An exposed β-strand poses a particular chemical problem: its backbone amides and carbonyls give up water only for a well-aligned partner, while the side chains around it ask for a mixture of greasy and polar company. The site here, on the exosome complex component RRP46, is such a strand with a loop and a helix beside it, and the binder is an 84-residue minibinder. All structures and outcomes below are computed predictions, with no laboratory measurement behind them.

Target sequence: MALMDAGLPLHFLFCGVTCALNPDGHLTLDPNTKQQKESRAVLTFAIESTENKVLTVFSRGTYSTTELQQSIAVAQIAAQKIFTFYRDSVRRRYSKS

Starting binder: SGKIRAIFDGDNVYLFIPLEEEDGEEENRIFVFASKSDEEKLRMLRELLEENGISSSIVRKVIDLAERKIHKKHFEVEVPVPHN

This is the structural model for those sequences.
Amino acid sequence: MALMDAGLPLHFLFCGVTCALNPDGHLTLDPNTKQQKESRAVLTFAIESTENKVLTVFSRGTYSTTELQQSIAVAQIAAQKIFTFYRDSVRRRYSKS
Amino acid sequence: SGKIRAIFDGDNVYLFIPLEEEDGEEENRIFVFASKSDEEKLRMLRELLEENGISSSIVRKVIDLAERKIHKKHFEVEVPVPHN
Repeated sequence: MALMDAGLPLHFLFCGVTCALNPDGHLTLDPNTKQQKESRAVLTFAIESTENKVLTVFSRGTYSTTELQQSIAVAQIAAQKIFTFYRDSVRRRYSKS
Repeated sequence: SGKIRAIFDGDNVYLFIPLEEEDGEEENRIFVFASKSDEEKLRMLRELLEENGISSSIVRKVIDLAERKIHKKHFEVEVPVPHN
């Protein structure tokens, strides 16, 4: 997973989230190279922080509409956790308490 | 030899634009957007296709198919693109 600043004020961020869909239909979040090679599909999501919207997706392989929708939901949850972690890290850095 | 795909699921639209295949595996760029307005969904779909270099003839085919089905809440359209 990756966090990127879009060149706007720090409250607007976006991150990359990658999911691998294995042949059984199960999703693996943040797959390593081997998991990606063994997967039926790999989907990489660009998600922004203000509304948690998917900006774009890059995919390879095959998947159903239901599997895509499930992958988007999982990626949005993961992105939300990344943005929360970043905000908490910034807050801790500026806190003297 | 890819396909332009557009999936309409209520207010949501998923647009699949094929990329060049690597190692014989299908690759796509996907745009996701939403609107309660059918006219806006079709306009945004057209704009995204044009911005991504899809030929006018293929854009017209995609939009014509979507317009015929837009009264449905859930449908998909597919249009093959030539491999060059």

In the starting model, the binder's third strand pairs with the target strand running from Leu55 to Arg60. The binder's first two strands face the target helix bearing Thr65, Leu68, Gln69 and Ile72, and an acidic binder loop lies near target Arg60. Each trial is compared with the parent sequence, meaning the best design up to that point.

## Trial 1: Glu25

The glutamate 25 to alanine variant shows essentially unchanged predicted binding. In the binder's loop, Glu25 lies against target Arg60 and forms a salt bridge with it. Alanine keeps the contact but loses the charge pair, which suggests that this bridge is worth little, as is common where water competes. The parent sequence stays.

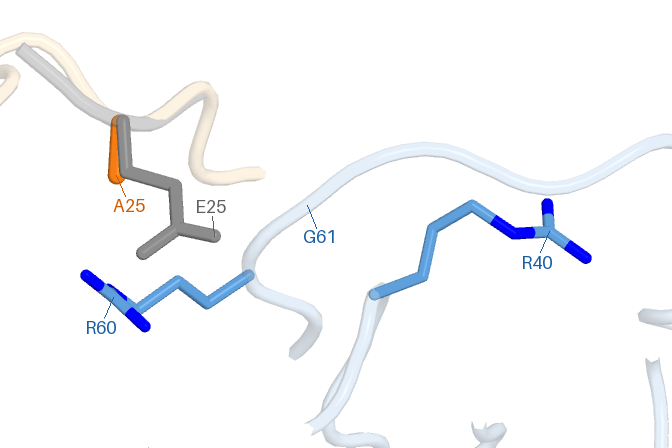
Glutamate 25 to alanine near target Arg40, Arg60 and Gly61, with the old side chain gray, the new one orange and target residues blue. Only one of the repeated predictions is pictured each time, with dashes for its possible hydrogen bonds; only those that persist from model to model count as bonds in the text.

## Trial 2: Glu21 and Glu26

With glutamate 21 to proline and glutamate 26 to proline, both in the loop, the binder is predicted to bind more tightly. Position 21 makes no lasting contact either way. Pro26 keeps the main-chain hydrogen bond to target Gly61 and now also rests against Gly61 and Thr62. Added contact or a stiffer loop could explain the gain, though neither replacement is tested alone. Both enter the parent sequence.

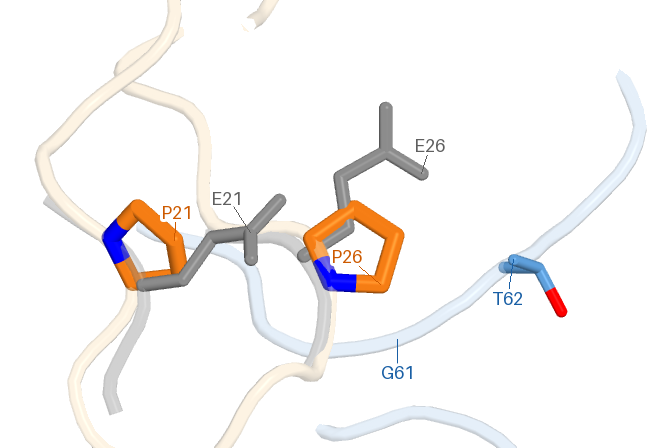
Glutamate 26 to proline and glutamate 21 to proline, with target Gly61 and Thr62.

## Trial 3: Glu27

For glutamate 27 to serine, the prediction is better binding. At the start of the binder's third strand, Glu27 leans on target Arg60, whereas serine only grazes Ser59 and Arg60. Binder Glu22 now reaches Arg60, and Pro26 no longer rests against target Gly61. Perhaps the smaller side chain lets the loop settle differently around the arginine. Ser27 is carried forward.

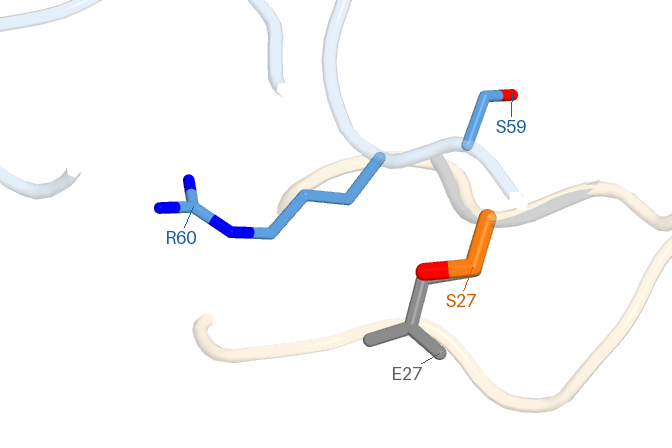
Glutamate 27 to serine beside target Ser59 and Arg60.

## Trial 4: Tyr14 and Asn28

The variant combining tyrosine 14 to serine with asparagine 28 to glycine shows much poorer predicted binding, and cannot be placed reliably on the target. In the parent sequence, Tyr14 on the second strand lies against target Gln69 and hydrogen bonds to it, while Asn28 on the third pairs through its backbone with target Ser59. Serine lacks the ring's reach and glycine tends to loosen a strand, so either could be responsible. Neither is kept.

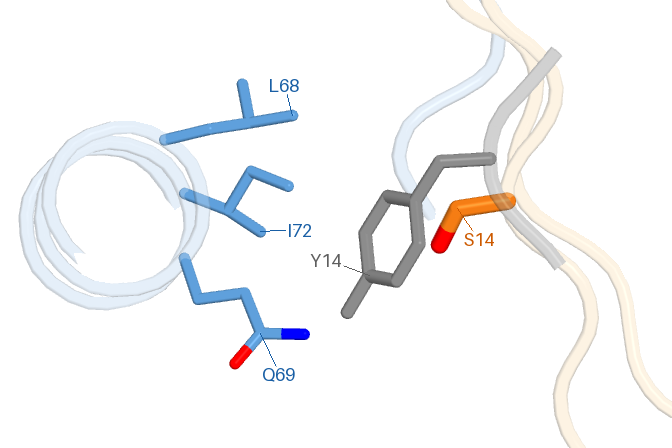
Tyrosine 14 to serine, with target Leu68, Gln69 and Ile72.

## Trial 5: Ile7 and Ile30

With isoleucine 7 to serine and isoleucine 30 to methionine, the binder is expected to bind far less tightly. Ile7, on the first strand, only brushes target Thr65. Ile30, on the third, makes backbone hydrogen bonds to target Thr56 and Val57 and fits against Val57 and Leu68. The variant has no dependable docking. Both replacements remove a β-branched, strand-favoring residue, but their effects cannot be separated, and the pair is dropped.

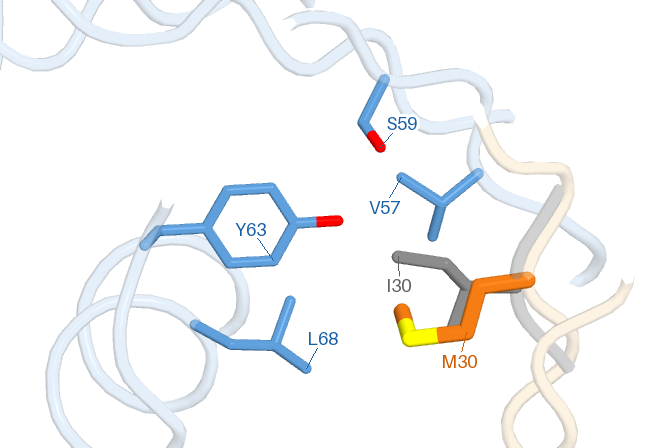
Isoleucine 30 to methionine among target Val57, Ser59, Tyr63 and Leu68.

## Trial 6: Val32

For valine 32 to proline, the prediction is much better binding. Further along the third strand, Val32 makes only glancing contact with target Ile72, while proline sits against Val54, in the loop just before the target strand. Proline usually disrupts strands because it lacks an amide hydrogen. Here it lies beyond the paired stretch, where it may fix a useful bend while offering a nonpolar ring to the valine. Pro32 joins the parent sequence.

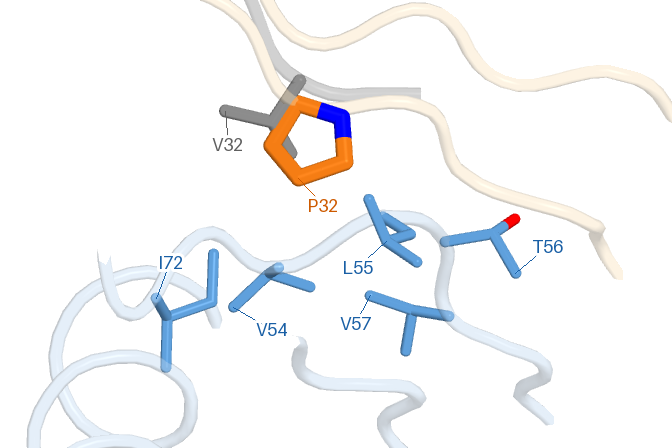
Valine 32 to proline, with target Val54 through Val57 and Ile72.

## Trial 7: Ile7

The isoleucine 7 to alanine variant shows much poorer predicted binding, with no trustworthy placement. The marginal contact of Ile7 with target Thr65 hardly explains this. The isoleucine may instead support the binder's own sheet, a job that neither alanine nor the earlier serine would do well. Ile7 stays.

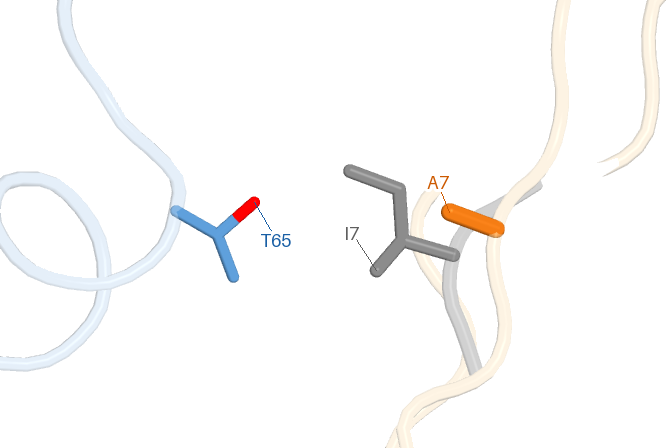
Isoleucine 7 to alanine, overlaid on the parent's pose near target Thr65.

## Trial 8: Asp9 and Ile30

With aspartate 9 to valine and isoleucine 30 to leucine, the binder is modelled as binding far less tightly, and its position becomes uncertain. Asp9 on the first strand hydrogen bonds to target Gln69, which a valine side chain cannot do. Leucine reshapes the side chain that fits against target Val57, Tyr63 and Leu68. Either change could matter, and both are discarded.

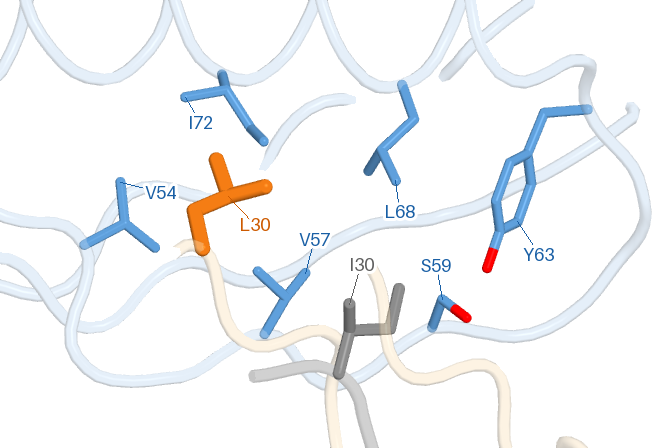
Isoleucine 30 to leucine, overlaid on the parent's pose among target residues including Val57, Tyr63 and Leu68.

## Trial 9: Glu22

For glutamate 22 to phenylalanine, the prediction is much worse binding. Glu22 lies in the binder's loop against target Arg60, and the variant yields no credible complex. An aromatic ring can stack on arginine, but this rigid, hydrophobic one may instead disturb a very polar loop. The parent sequence is unchanged.

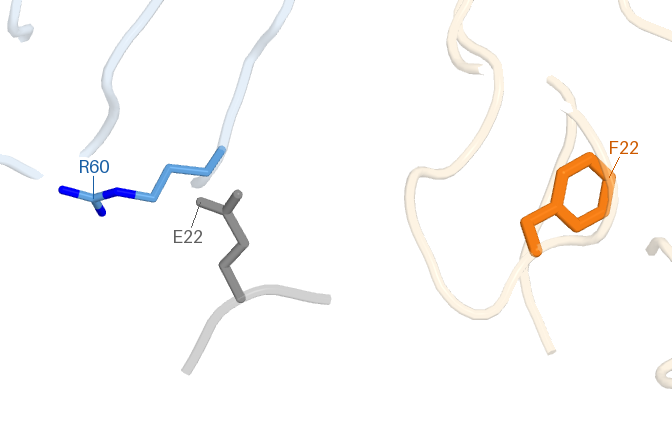
Glutamate 22 to phenylalanine, overlaid on the parent's pose beside target Arg60.

## Trial 10: Asn28 and Arg29

The variant with asparagine 28 to leucine and arginine 29 to leucine shows much poorer predicted binding and no reliable docking. Both positions are in the pairing strand: Asn28 bonds through its backbone to target Ser59, and Arg29 hydrogen bonds to target Thr56 while lying against Phe58. Leucines retain the backbone groups but offer no polar side-chain atoms, which may be the trouble. The loss cannot be assigned to either one, and neither is kept.

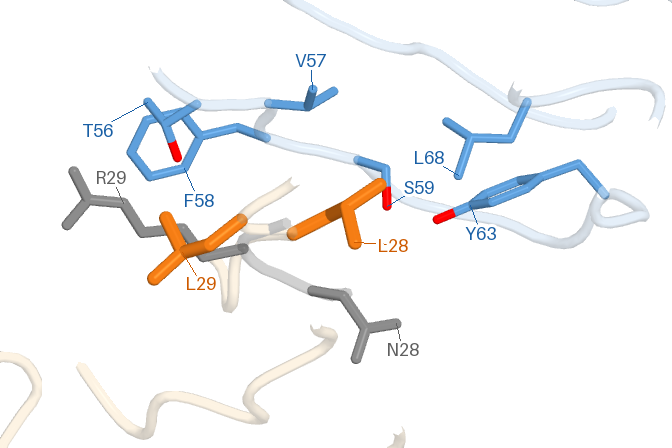
Asparagine 28 to leucine and arginine 29 to leucine, overlaid on the parent's pose with target Thr56 through Ser59, Tyr63 and Leu68.

## Trial 11: Leu19

With leucine 19 to phenylalanine, the binder is predicted to bind far less tightly. This loop position touches target Phe58 with either side chain, but its neighbors suffer. Binder Glu22 leaves target Arg60, Pro26 loses its backbone bond to Gly61, and Arg29 loses its hydrogen bond to Thr56. The larger ring seems to push the surrounding binder out of alignment. Leu19 stays.

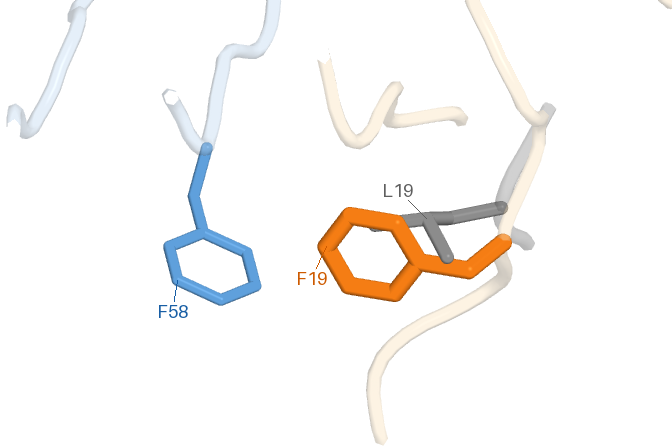
Leucine 19 to phenylalanine beside target Phe58.

## Trial 12: Tyr14

For tyrosine 14 to arginine, the prediction is much worse binding, with no convincing placement. Tyr14 now covers Leu68, Gln69 and Ile72 on the target helix and hydrogen bonds to Gln69. Arginine can donate hydrogen bonds, but it puts a flexible, charged chain on a largely nonpolar patch. Like the earlier serine it lacks an aromatic ring, which is probably what this surface needs. Tyr14 is retained.

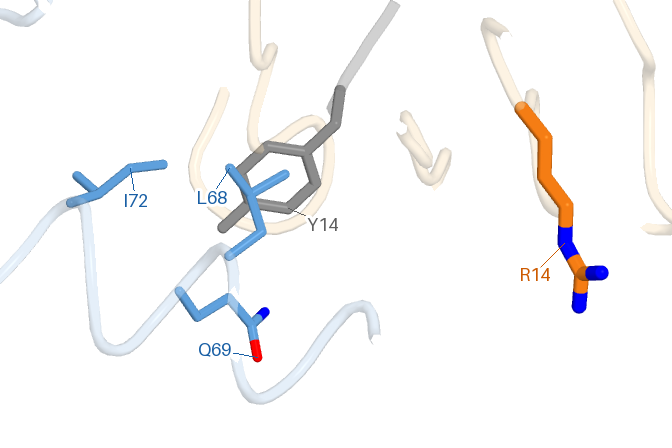
Tyrosine 14 to arginine, overlaid on the parent's pose with target Leu68, Gln69 and Ile72.

## Trial 13: Glu22

The glutamate 22 to arginine variant shows about the same predicted binding. Arg22 gives up the glutamate's contact with target Arg60 and finds no lasting substitute. That contact therefore looks dispensable, and the phenylalanine result more likely reflects what the ring introduces: a flexible, charged side chain can simply turn toward water. The parent sequence keeps Glu22.

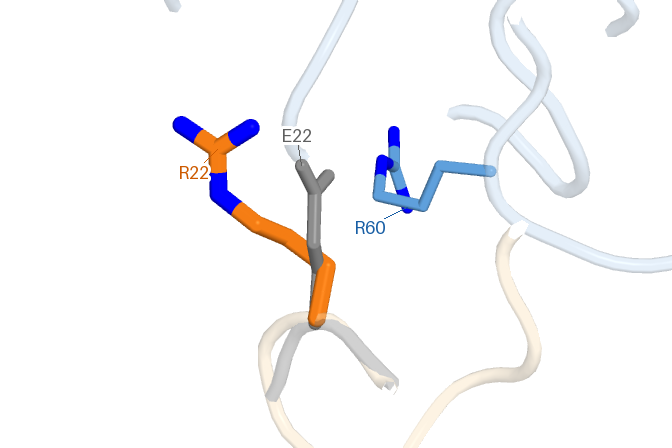
Glutamate 22 to arginine near target Arg60.

## Trial 14: Glu25

With glutamate 25 to lysine, the binder is expected to bind less tightly. The salt bridge to target Arg60 gives way to a faint contact, and the loop rearranges. Binder Glu22 leaves Arg60, Pro26 trades its backbone bond to target Gly61 for contact with Phe58, and Ser27 gains a backbone bond to Ser59. Since alanine was tolerated in the starting design, repulsion between like charges is a likelier cause than the missing bridge. Glu25 stays.

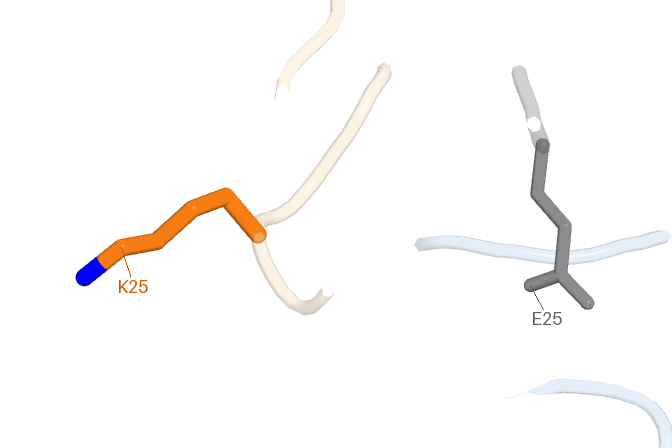
Glutamate 25 to lysine, with the old binder overlaid on the new pose and no target residue close enough to draw.

## Trial 15: Phe31

For phenylalanine 31 to arginine, the prediction is much worse binding. Phe31, on the third strand, rests against target Thr56, and the variant cannot be docked with any certainty. The ring may shield the paired strands from water or brace the binder itself, roles that suit a charged side chain poorly. Phe31 is retained.

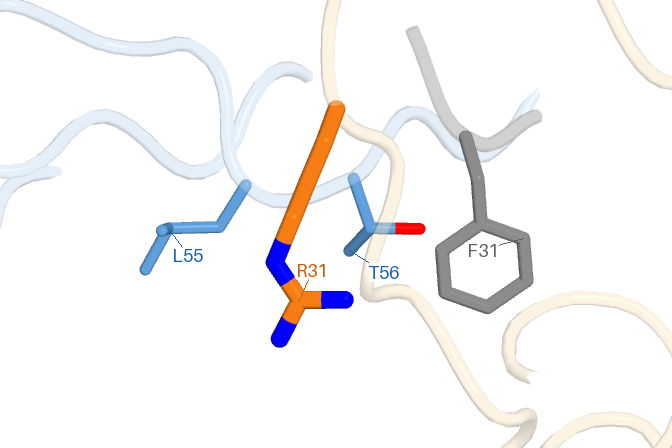
Phenylalanine 31 to arginine, overlaid on the parent's pose beside target Leu55 and Thr56.

## Trial 16: Glu25 and Ile30

The variant combining glutamate 25 to lysine with isoleucine 30 to tyrosine shows much poorer predicted binding and no settled placement. Lysine again removes the salt bridge to target Arg60, while tyrosine brings a large ring to the space Ile30 fills between target Val57, Tyr63 and Leu68. Lysine alone costs less, so crowding by the tyrosine probably adds to the loss. Neither is adopted.

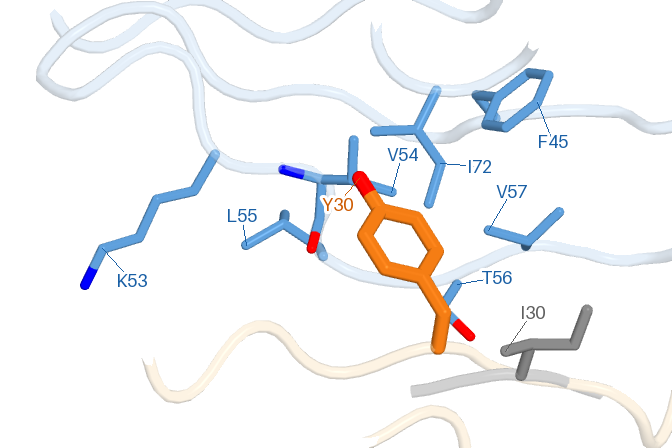
Isoleucine 30 to tyrosine, overlaid on the parent's pose among target residues including Phe45, Val54, Val57 and Ile72.

## Trial 17: Ile30

With isoleucine 30 to leucine alone, the binder is predicted to bind far less tightly, and no dependable complex emerges. Leucine has the same size and much the same hydrophobicity, but branches one carbon further out. The β-branch of isoleucine probably both suits the hollow formed by target Val57, Tyr63 and Leu68 and holds the backbone extended for bonding to Thr56 and Val57. This replacement could account for trial 8 without any help from Val9. Ile30 stays.

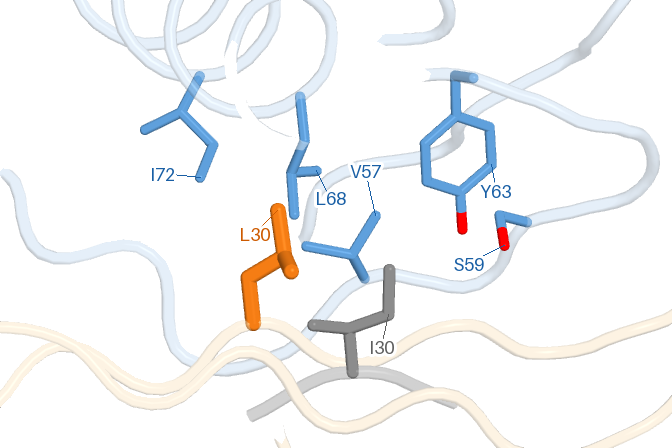
Isoleucine 30 to leucine, overlaid on the parent's pose with target Val57, Ser59, Tyr63, Leu68 and Ile72.

## Trial 18: Asp9 and Ile30

For aspartate 9 to glutamine with isoleucine 30 to methionine, the prediction is much worse binding. Gln9 still hydrogen bonds to target Gln69, and Met30 keeps the backbone bonds and the contacts with target Val57 and Leu68. However, Met30 misses Tyr63, the binder sits differently, and its Tyr14 no longer lies against Gln69. An unbranched residue fitting poorly agrees with the other results at position 30, though glutamine may contribute. Neither is kept.

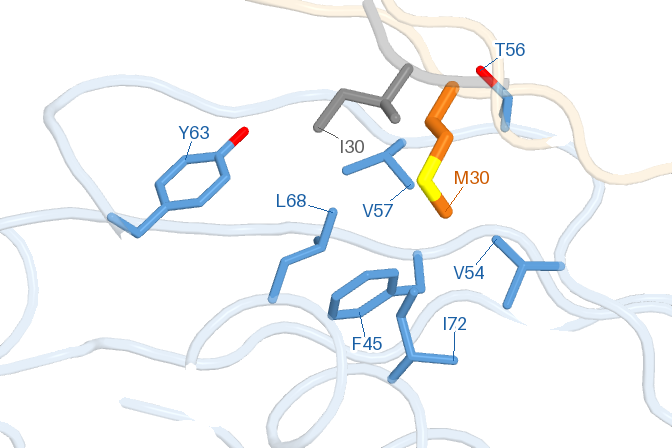
Isoleucine 30 to methionine among target residues including Thr56, Val57, Tyr63 and Leu68.

## Trial 19: Phe16

The phenylalanine 16 to isoleucine variant shows roughly unchanged predicted binding. From the second strand, Phe16 reaches target Tyr63 and Leu68, while isoleucine makes no persistent contact. Meanwhile binder Ser27 gains a hydrogen bond to the backbone of target Ser59, and Pro32 gains contact with Val57. These may offset the loss, or the ring may contribute little. The parent sequence keeps Phe16.

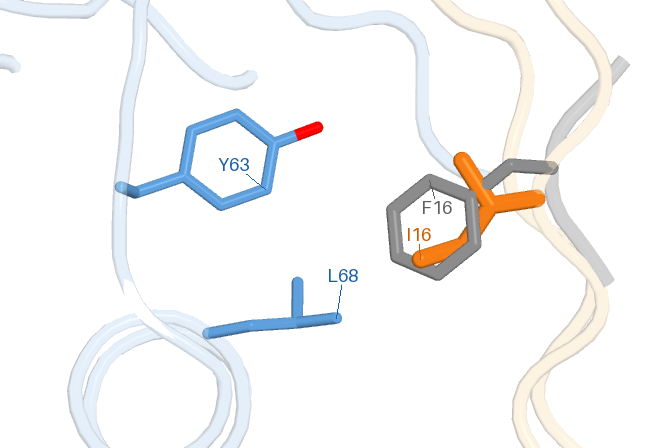
Phenylalanine 16 to isoleucine near target Tyr63 and Leu68.

## The resulting design

The best design is the one from trial 6, carrying Pro21, Pro26, Ser27 and Pro32. It is predicted to bind far better than the starting binder, with a confidently modelled interface.

Final binder: SGKIRAIFDGDNVYLFIPLEPEDGEPSNRIFPFASKSDEEKLRMLRELLEENGISSSIVRKVIDLAERKIHKKHFEVEVPVPHN

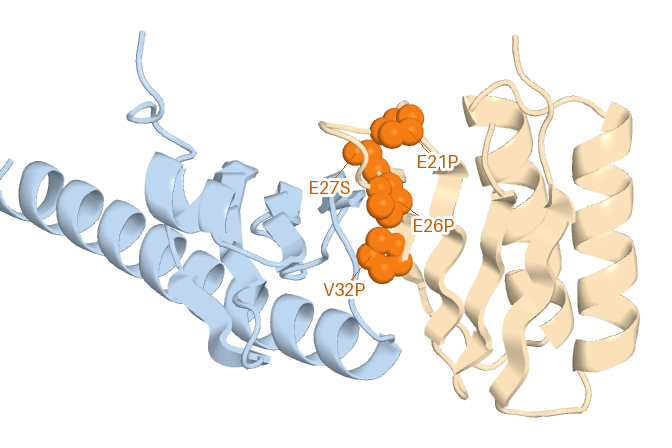
The whole final complex, with the target pale blue, the binder pale orange and the side chains that differ from the start as orange spheres.

## What this target wants

The predictions favor a binder strand that pairs with the target's backbone through positions 28 and 30, with isoleucine at 30 against target Val57, Tyr63 and Leu68. Even leucine fares badly there, as do the combinations containing methionine or tyrosine. On the same strand they favor a small serine at 27, phenylalanine over arginine at 31, and proline at 32 against target Val54. Binder Asn28, Arg29 and Asp9 are prudent to keep, although none is tested alone.

Facing the target helix, the models prefer tyrosine at binder position 14, combining a nonpolar ring with a hydrogen bond to Gln69. They also prefer isoleucine at 7 despite its slight contact, whereas position 16 tolerates isoleucine in place of its ring.

In the binder's loop, the predictions favor prolines at 21 and 26, taken together, and leucine at 19 against target Phe58. The individual contacts of Glu22 and Glu25 with target Arg60 appear dispensable, but lysine at 25 and phenylalanine at 19 or 22 are best avoided.